Designing a minibinder against a thermonuclease family protein

An arginine near the start of the target chain stands out at this site, lying on a strand beside a patch of leucines and valines. The target is a thermonuclease family protein from Enterobacteriaceae, possibly a single domain of it, and the binder is a 65-residue minibinder. All structures and outcomes here come from computation, and none from experiment.

Target sequence: MIRIRLVDIDAPEKSQPFGQRAKQKLSELVKDANDVAVSSTGKDRYGRTLAKVYVKKCQPACLAYYVNAEMVKSGLAWAYRYHGKATSPTMEELESRAKQAKTGLWSLPDAVEPWRYRYEHKTQ

Starting binder: MEFYRNGNRYEVRFDDGTIIRFTIDGKASITSKDAEFIEYFKIDDAVIIHFKGKDEFEFLFIPLN

Backbone model:
Amino acid sequence: MIRIRLVDIDAPEKSQPFGQRAKQKLSELVKDANDVAVSSTGKDRYGRTLAKVYVKKCQPACLAYYVNAEMVKSGLAWAYRYHGKATSPTMEELESRAKQAKTGLWSLPDAVEPWRYRYEHKTQ
Amino acid sequence: MEFYRNGNRYEVRFDDGTIIRFTIDGKASITSKDAEFIEYFKIDDAVIIHFKGKDEFEFLFIPLN
């Protein structure tokens, strides 16, 4: 039994623009999956497993989806950054493509990163 | 992490104060200051509970043998 946080990405807060769409996309990715694979990369200080999550869907041919990447590709998450540096070059590239295409979050003129949103609203 | 079972009901208590209660037959709930239940999924080899933690979307993955 594993409590999972998606590694290398940062999704919008629930009250933030696209937060509900991010929630819905995660549910859509997992819904009716034939298999779910979890690749642990570590744990945070709360005991959550930092993980890459893969789903396989067969209809009847099987397609594999990297859930973490699908969120960034759809413009529904940022590439996670630690001290200003992206933790995954793959996520950073996917984020850049979503920005260029103005996908999801990037269709907004002033997309605010979730860590900045949390900081600006934690005193309220 | 502390795990408890009472009949067909399961309870998991996490160090951040989040408590997740579930059954294998499709029921789940979360007691937490900031966390919110979203959806219960059952696939052939696992139960998956989708929820919003304090700052991010999370899953509880429960393998079935």

Each round alters the incumbent, the best binder so far, and is compared with it. Changed residues always belong to the binder.

1. Problem: E58, on the binder's last strand, forms salt bridges with target R3 and R48. Does E58I give the target a stronger partner than the incumbent? Solution: No, a far weaker one is predicted. The variant has no reliable placement on the target, probably because isoleucine offers the arginines no negative charge.

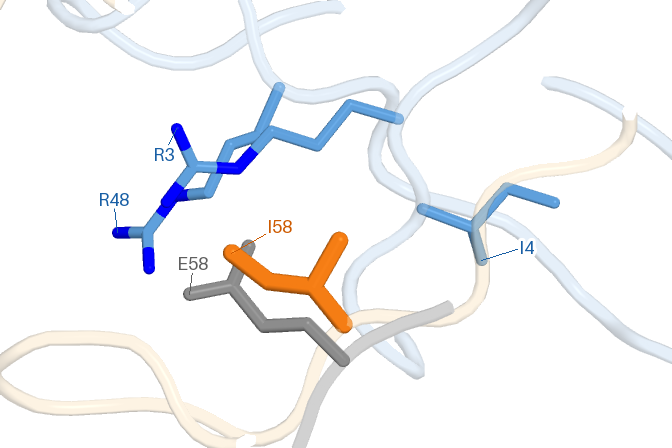
E58I near target R3, I4 and R48, with the old side chain gray, the new one orange and target residues blue. Only one of the repeated predictions is pictured each time, with dashes for its possible hydrogen bonds; the text goes by what most predictions agree on, which may be fewer bonds.

2. Problem: F57 rests against target A11, A22, K23 and L26, while E58 pairs with the target's arginines. Should F57Y/E58I be adopted? Solution: No, the pair seems to undermine predicted binding badly. Again no convincing complex emerges. E58I alone does as much, so we learn little about the tyrosine.

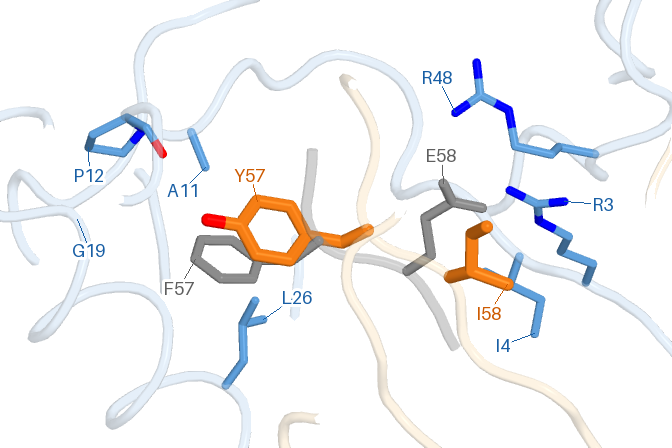
F57Y/E58I with target R3, A11, L26 and R48.

3. Problem: F3, on the first strand, touches target M1, and F41, on the fifth, covers target S27, V30 and K31. Does F3N/F41R undermine what the incumbent does well? Solution: Yes, severely, in the prediction. The binding arrangement becomes uncertain. Both changes trade a nonpolar ring for a polar group, and arginine may also repel target K31, but their effects cannot be separated.

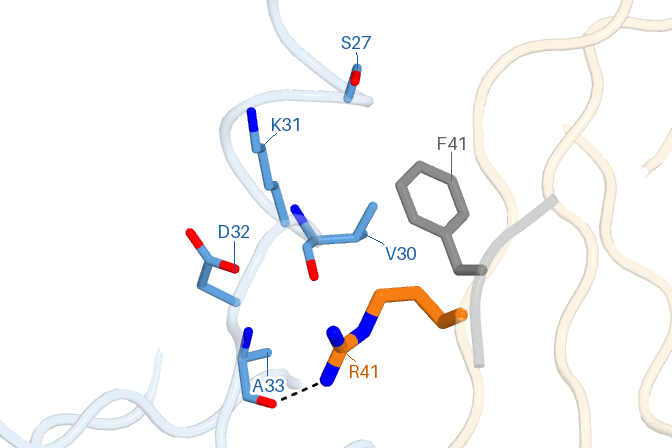
F41R beside target S27, V30 and K31.

4. Problem: I62, at the end of the last strand, leans on target M1. Is I62L likely to harm binding? Solution: Yes, it is predicted to be very harmful. No dependable complex remains to inspect. Isoleucine branches close to the backbone and favors strands more than leucine does, which may matter, but the contacts do not explain so large an effect.

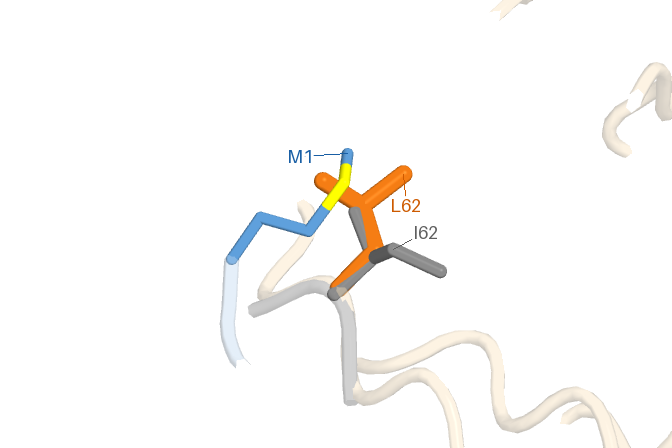
I62L beside target M1.

5. Problem: F61 makes a backbone hydrogen bond with target I2 and lays its ring against target I4, V36 and V38. Would F61I leave binding unaffected? Solution: No, predicted binding rises, and F61I enters the incumbent. Isoleucine keeps the backbone bond and the contact with target V36. Binder F59 now reaches target I4, and binder D55 gains a salt bridge with target R48 while easing away from target E13. A smaller, strand-favoring residue may let the paired strands settle better.

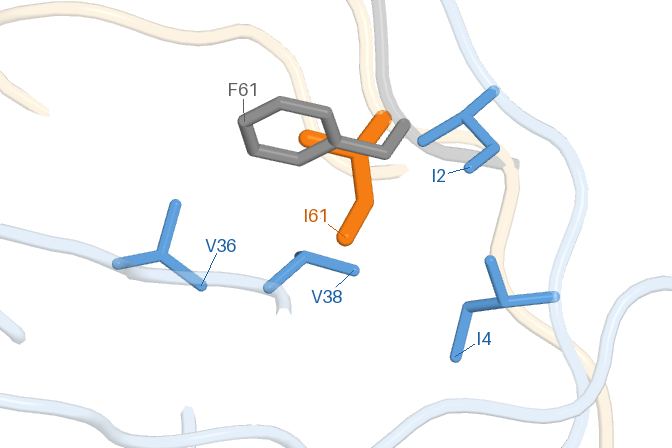
F61I among target I2, I4, V36 and V38.

6. Problem: F14, on the second strand, lies against target R3. F59 bonds to the backbone of target I4 and nestles among target I4, L6, L26 and V30. Does F14L/F59H make a stronger partner? Solution: No, the modelled partner is much weaker. It finds no trustworthy position. Polar histidine plausibly suits that oily patch poorly, though losing the ring at 14 could also contribute.

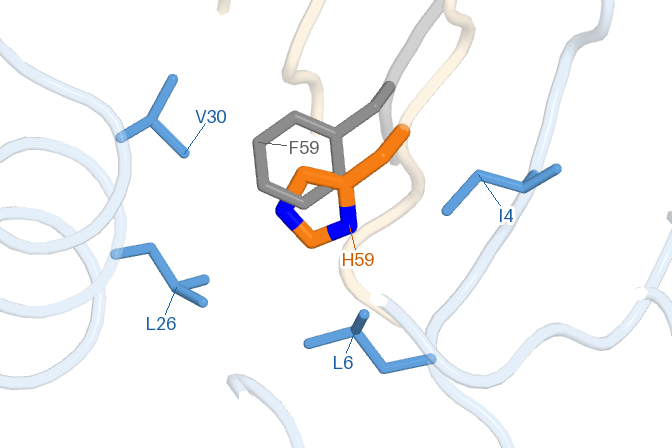
F59H with target I4, L6, L26 and V30.

7. Problem: E36, on the fifth strand, forms a salt bridge with target K14. Should E36F go forward? Solution: No, computed binding suffers greatly. The variant cannot be placed with confidence. Phenylalanine has no charge to pair with lysine, which suggests that the acid matters here.

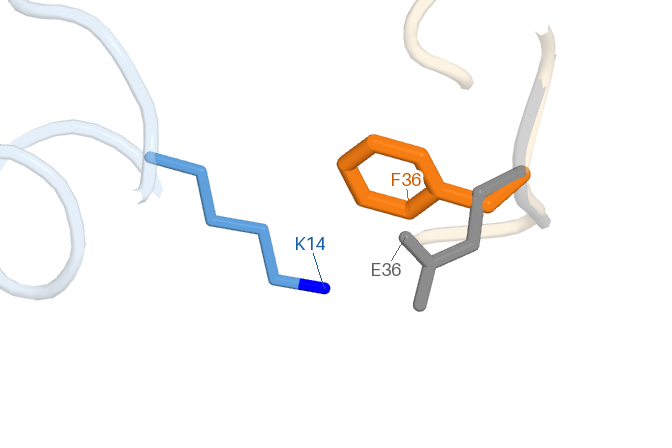
E36F near target K14.

8. Problem: E58 still bridges target R3 and R48. Does the small, polar replacement E58S undermine the incumbent? Solution: Yes, it is predicted to do so heavily. No well-defined complex results. With serine and isoleucine faring alike, the likely requirement is glutamate's charge and reach, and polarity alone seems insufficient.

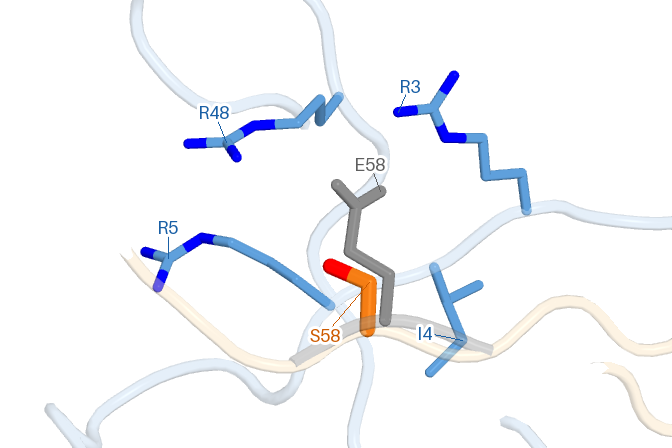
E58S with target R3, R5 and R48.

9. Problem: F57 sits by target A11 and L26, and L60, on the same strand, touches target M1 and R3. Is F57Y/L60K likely to be harmful? Solution: Yes, the expected harm is large. The binder's position becomes doubtful. Lysine may repel target R3, and the tyrosine hydroxyl may be awkward to bury, but neither change is tested alone.

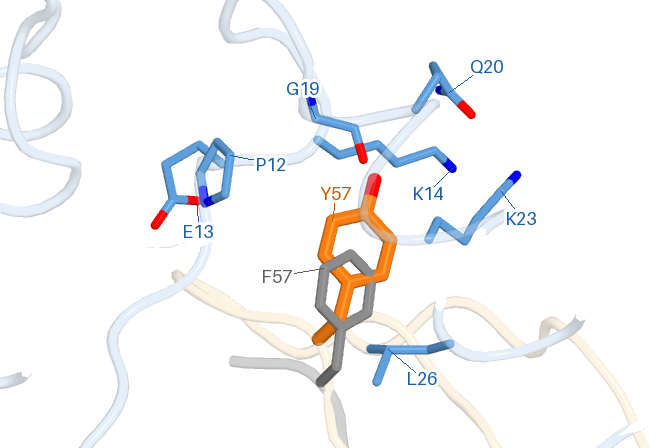
F57Y near target P12, G19, K23 and L26.

10. Problem: L60 spans target M1 and R3. Is it true that L60V, which stays nonpolar, leaves binding unaffected? Solution: No, predicted binding drops steeply. No credible arrangement is found. Valine may be too short to cover those target side chains, so this position seems to need reach as well as nonpolar character.

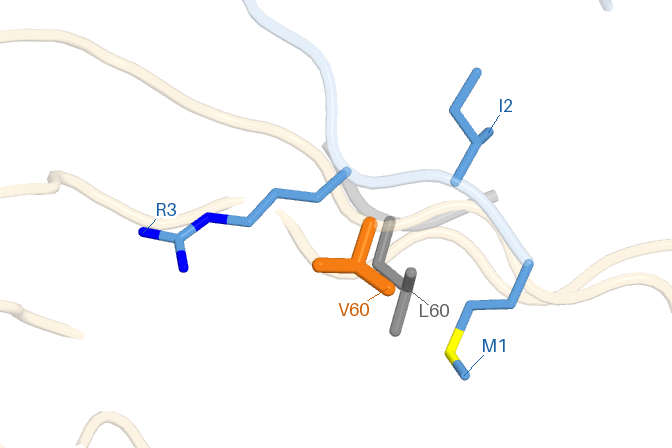
L60V beside target M1, I2 and R3.

11. Problem: I48, on the sixth strand, contacts target V30 and V36. Does I48L give the target a stronger partner? Solution: No, a weaker one, as modelled. Leucine keeps target V36 but lets go of V30. Binder F59 also loses target L6, and binder D55 its salt bridge with target R48. The different branching apparently disturbs the surrounding fit.

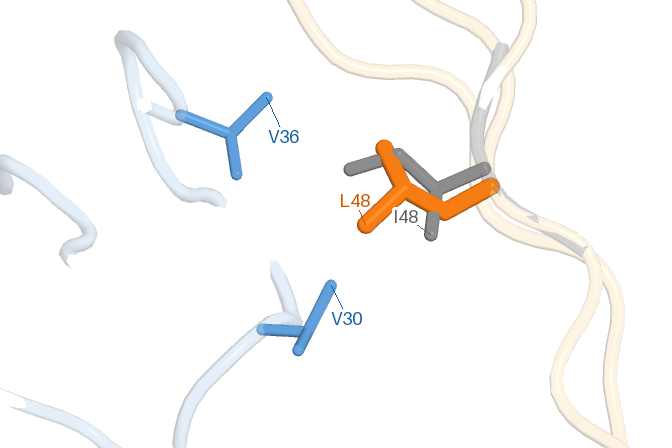
I48L with target V30 and V36.

12. Problem: F51, also on the sixth strand, rests on target R3. Should F51H be taken up? Solution: No, it seems to cost a great deal of predicted binding. The complex is no longer confidently defined. A smaller, more polar ring may give the arginine a poorer surface to lie against.

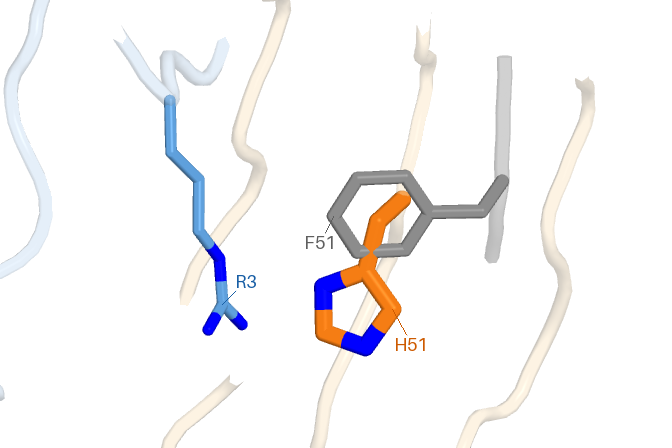
F51H beside target R3.

13. Problem: H50, on the sixth strand, touches target L26 and hydrogen-bonds to target S27, both in a helix. Does H50A undermine the incumbent? Solution: No, it builds on it with a large predicted gain, and is carried forward. Alanine only grazes target V30, but binder I38 now reaches target L26, binder E36 forms a salt bridge with target K23, and the two chains' M1 residues meet. Binder F41 gives up target S27 and K31, and binder I43 loses target V36. Histidine may have been crowding the helix at a cost greater than its hydrogen bond repaid.

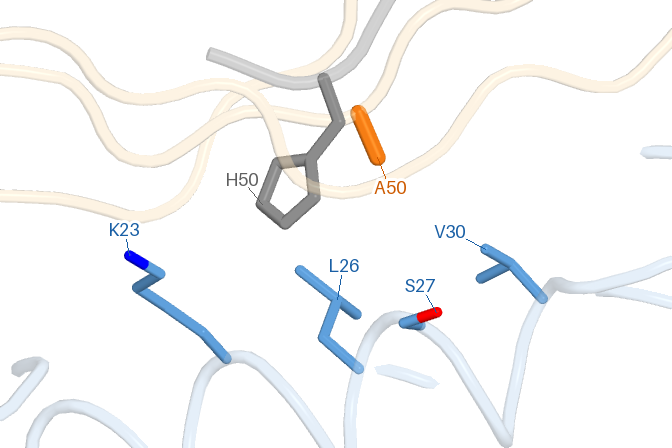
H50A facing target K23, L26, S27 and V30.

14. Problem: T18, on the third strand, just brushes target R3, and G53, on the sixth, has no lasting target contact. Is T18I/G53N likely to be harmful? Solution: No, it is predicted to help, and both changes join the incumbent. I18 still only brushes target R3, while N53 lightly touches target R3 and R48. Binder K52 gains a hydrogen bond to the backbone of target P12, and binder D55 a backbone bond with target A11, although it also nears the like-charged target D10. Binder F57 leaves target A22 and K23. The benefit may come from repositioning the turn around D55, and neither change can claim it alone.

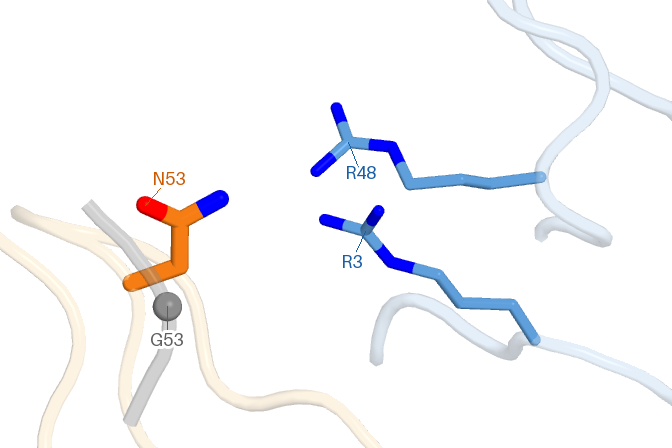
G53N near target R3 and R48.

15. Problem: F3 still touches target M1. Would F3L leave binding unaffected? Solution: Yes, predicted binding is essentially the same, and the incumbent stays. Leucine keeps the contact, so a nonpolar side chain appears to suffice without being aromatic.

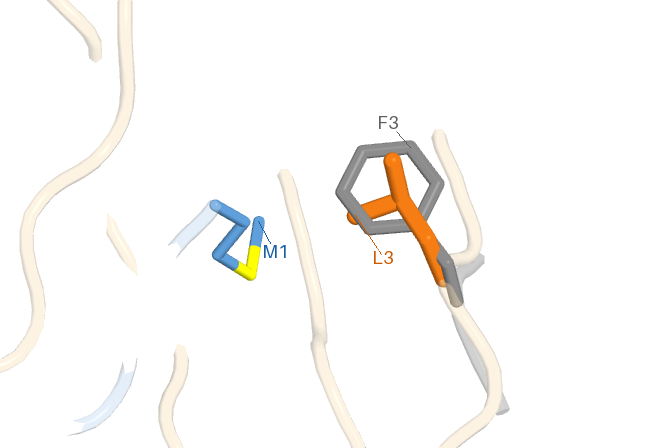
F3L beside target M1.

16. Problem: A28, on the fourth strand, makes no persistent contact with the target. Does A28V make a stronger partner? Solution: No, an equivalent one is predicted, and it is not kept. Valine stays clear of the target too, which probably explains the indifference.

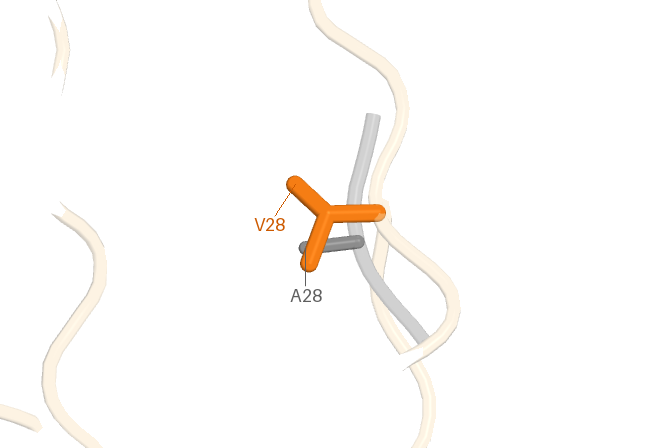
A28V, with no target residue close enough to draw.

17. Problem: E39, on the fifth strand, hydrogen-bonds to target S27 and lies along target V30 and K31. K52 touches target A11 and K23 and bonds to the backbone of target P12. Should E39W/K52Y be adopted? Solution: No, modelled binding falls sharply. Tryptophan retains target V30 and K31 but loses S27. Tyrosine keeps lysine's contacts and adds target K14 and G19, while binder D44 comes near the like-charged target D35. The lost hydrogen bond, the repulsion or sheer bulk could outweigh the added packing, and the blame cannot be assigned to either change.

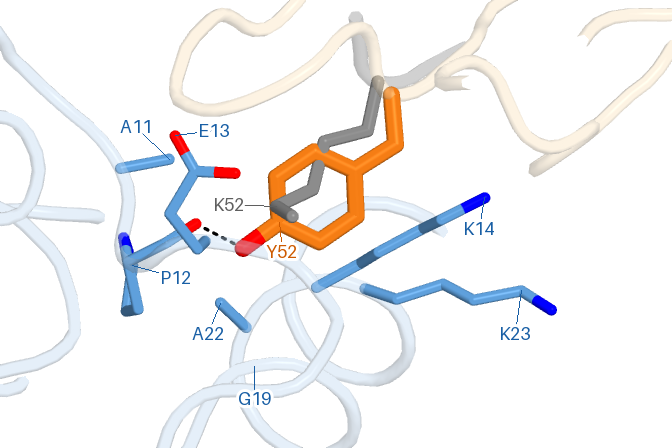
K52Y with target A11, P12, K14, G19 and K23.

18. Problem: F57 now bonds to the backbone of target L6 and sits among target L6, I9, A11, L26 and M71. Does F57R undermine the incumbent? Solution: Yes, and the predicted loss is large. Arginine keeps the backbone bond and adds a hydrogen bond to the backbone of target P12, but loses target I9 and M71. Binder K52 gives up its own bond to P12. A charged, flexible chain is probably a poor filling for this nonpolar pocket.

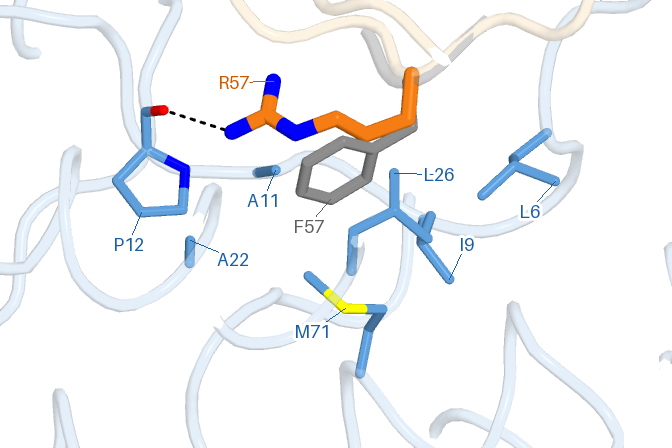
F57R among target L6, I9, A11, P12, L26 and M71.

The best design overall comes from round 14 and carries T18I/H50A/G53N/F61I. It is predicted to bind far better than the start, through a confidently modelled interface.

Final binder: MEFYRNGNRYEVRFDDGIIIRFTIDGKASITSKDAEFIEYFKIDDAVIIAFKNKDEFEFLIIPLN

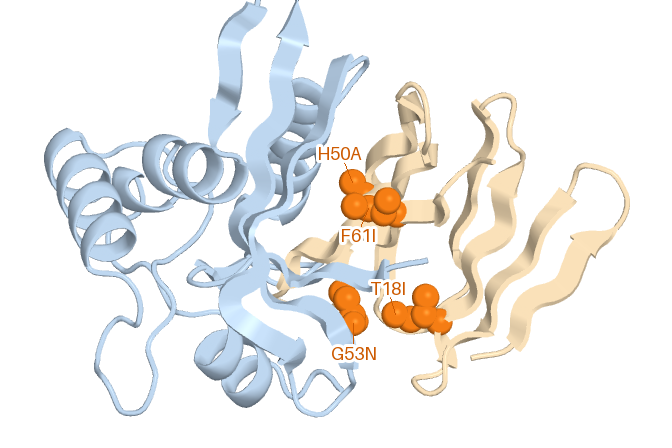
The whole final complex, with the target pale blue, the binder pale orange and the side chains that differ from the start as orange spheres.

What does this target want? The predictions favor a binder strand that pairs with the target's own, with binder F57, F59 and I61 bonding to the backbones of target L6, I4 and I2. Their side chains are best kept nonpolar: phenylalanine at 57 for the pocket by target I9 and M71, phenylalanine at 59 by target V30, and the smaller isoleucine at 61. Binder L60 and I62 against target M1, and binder I48 against target V36, seem to need their particular shapes, whereas position 3 accepts leucine.

Around this core, the predictions favor glutamate at 58 for target R3 and R48, glutamate at 36 for the target's lysines, phenylalanine at 51, and little bulk at 50, facing the target helix. I18 and N53 are supported only as a pair. They argue against removing those acids, putting a charge into the pocket at 57, enlarging 39 and 52 together, or assuming that one aliphatic side chain can stand in for another.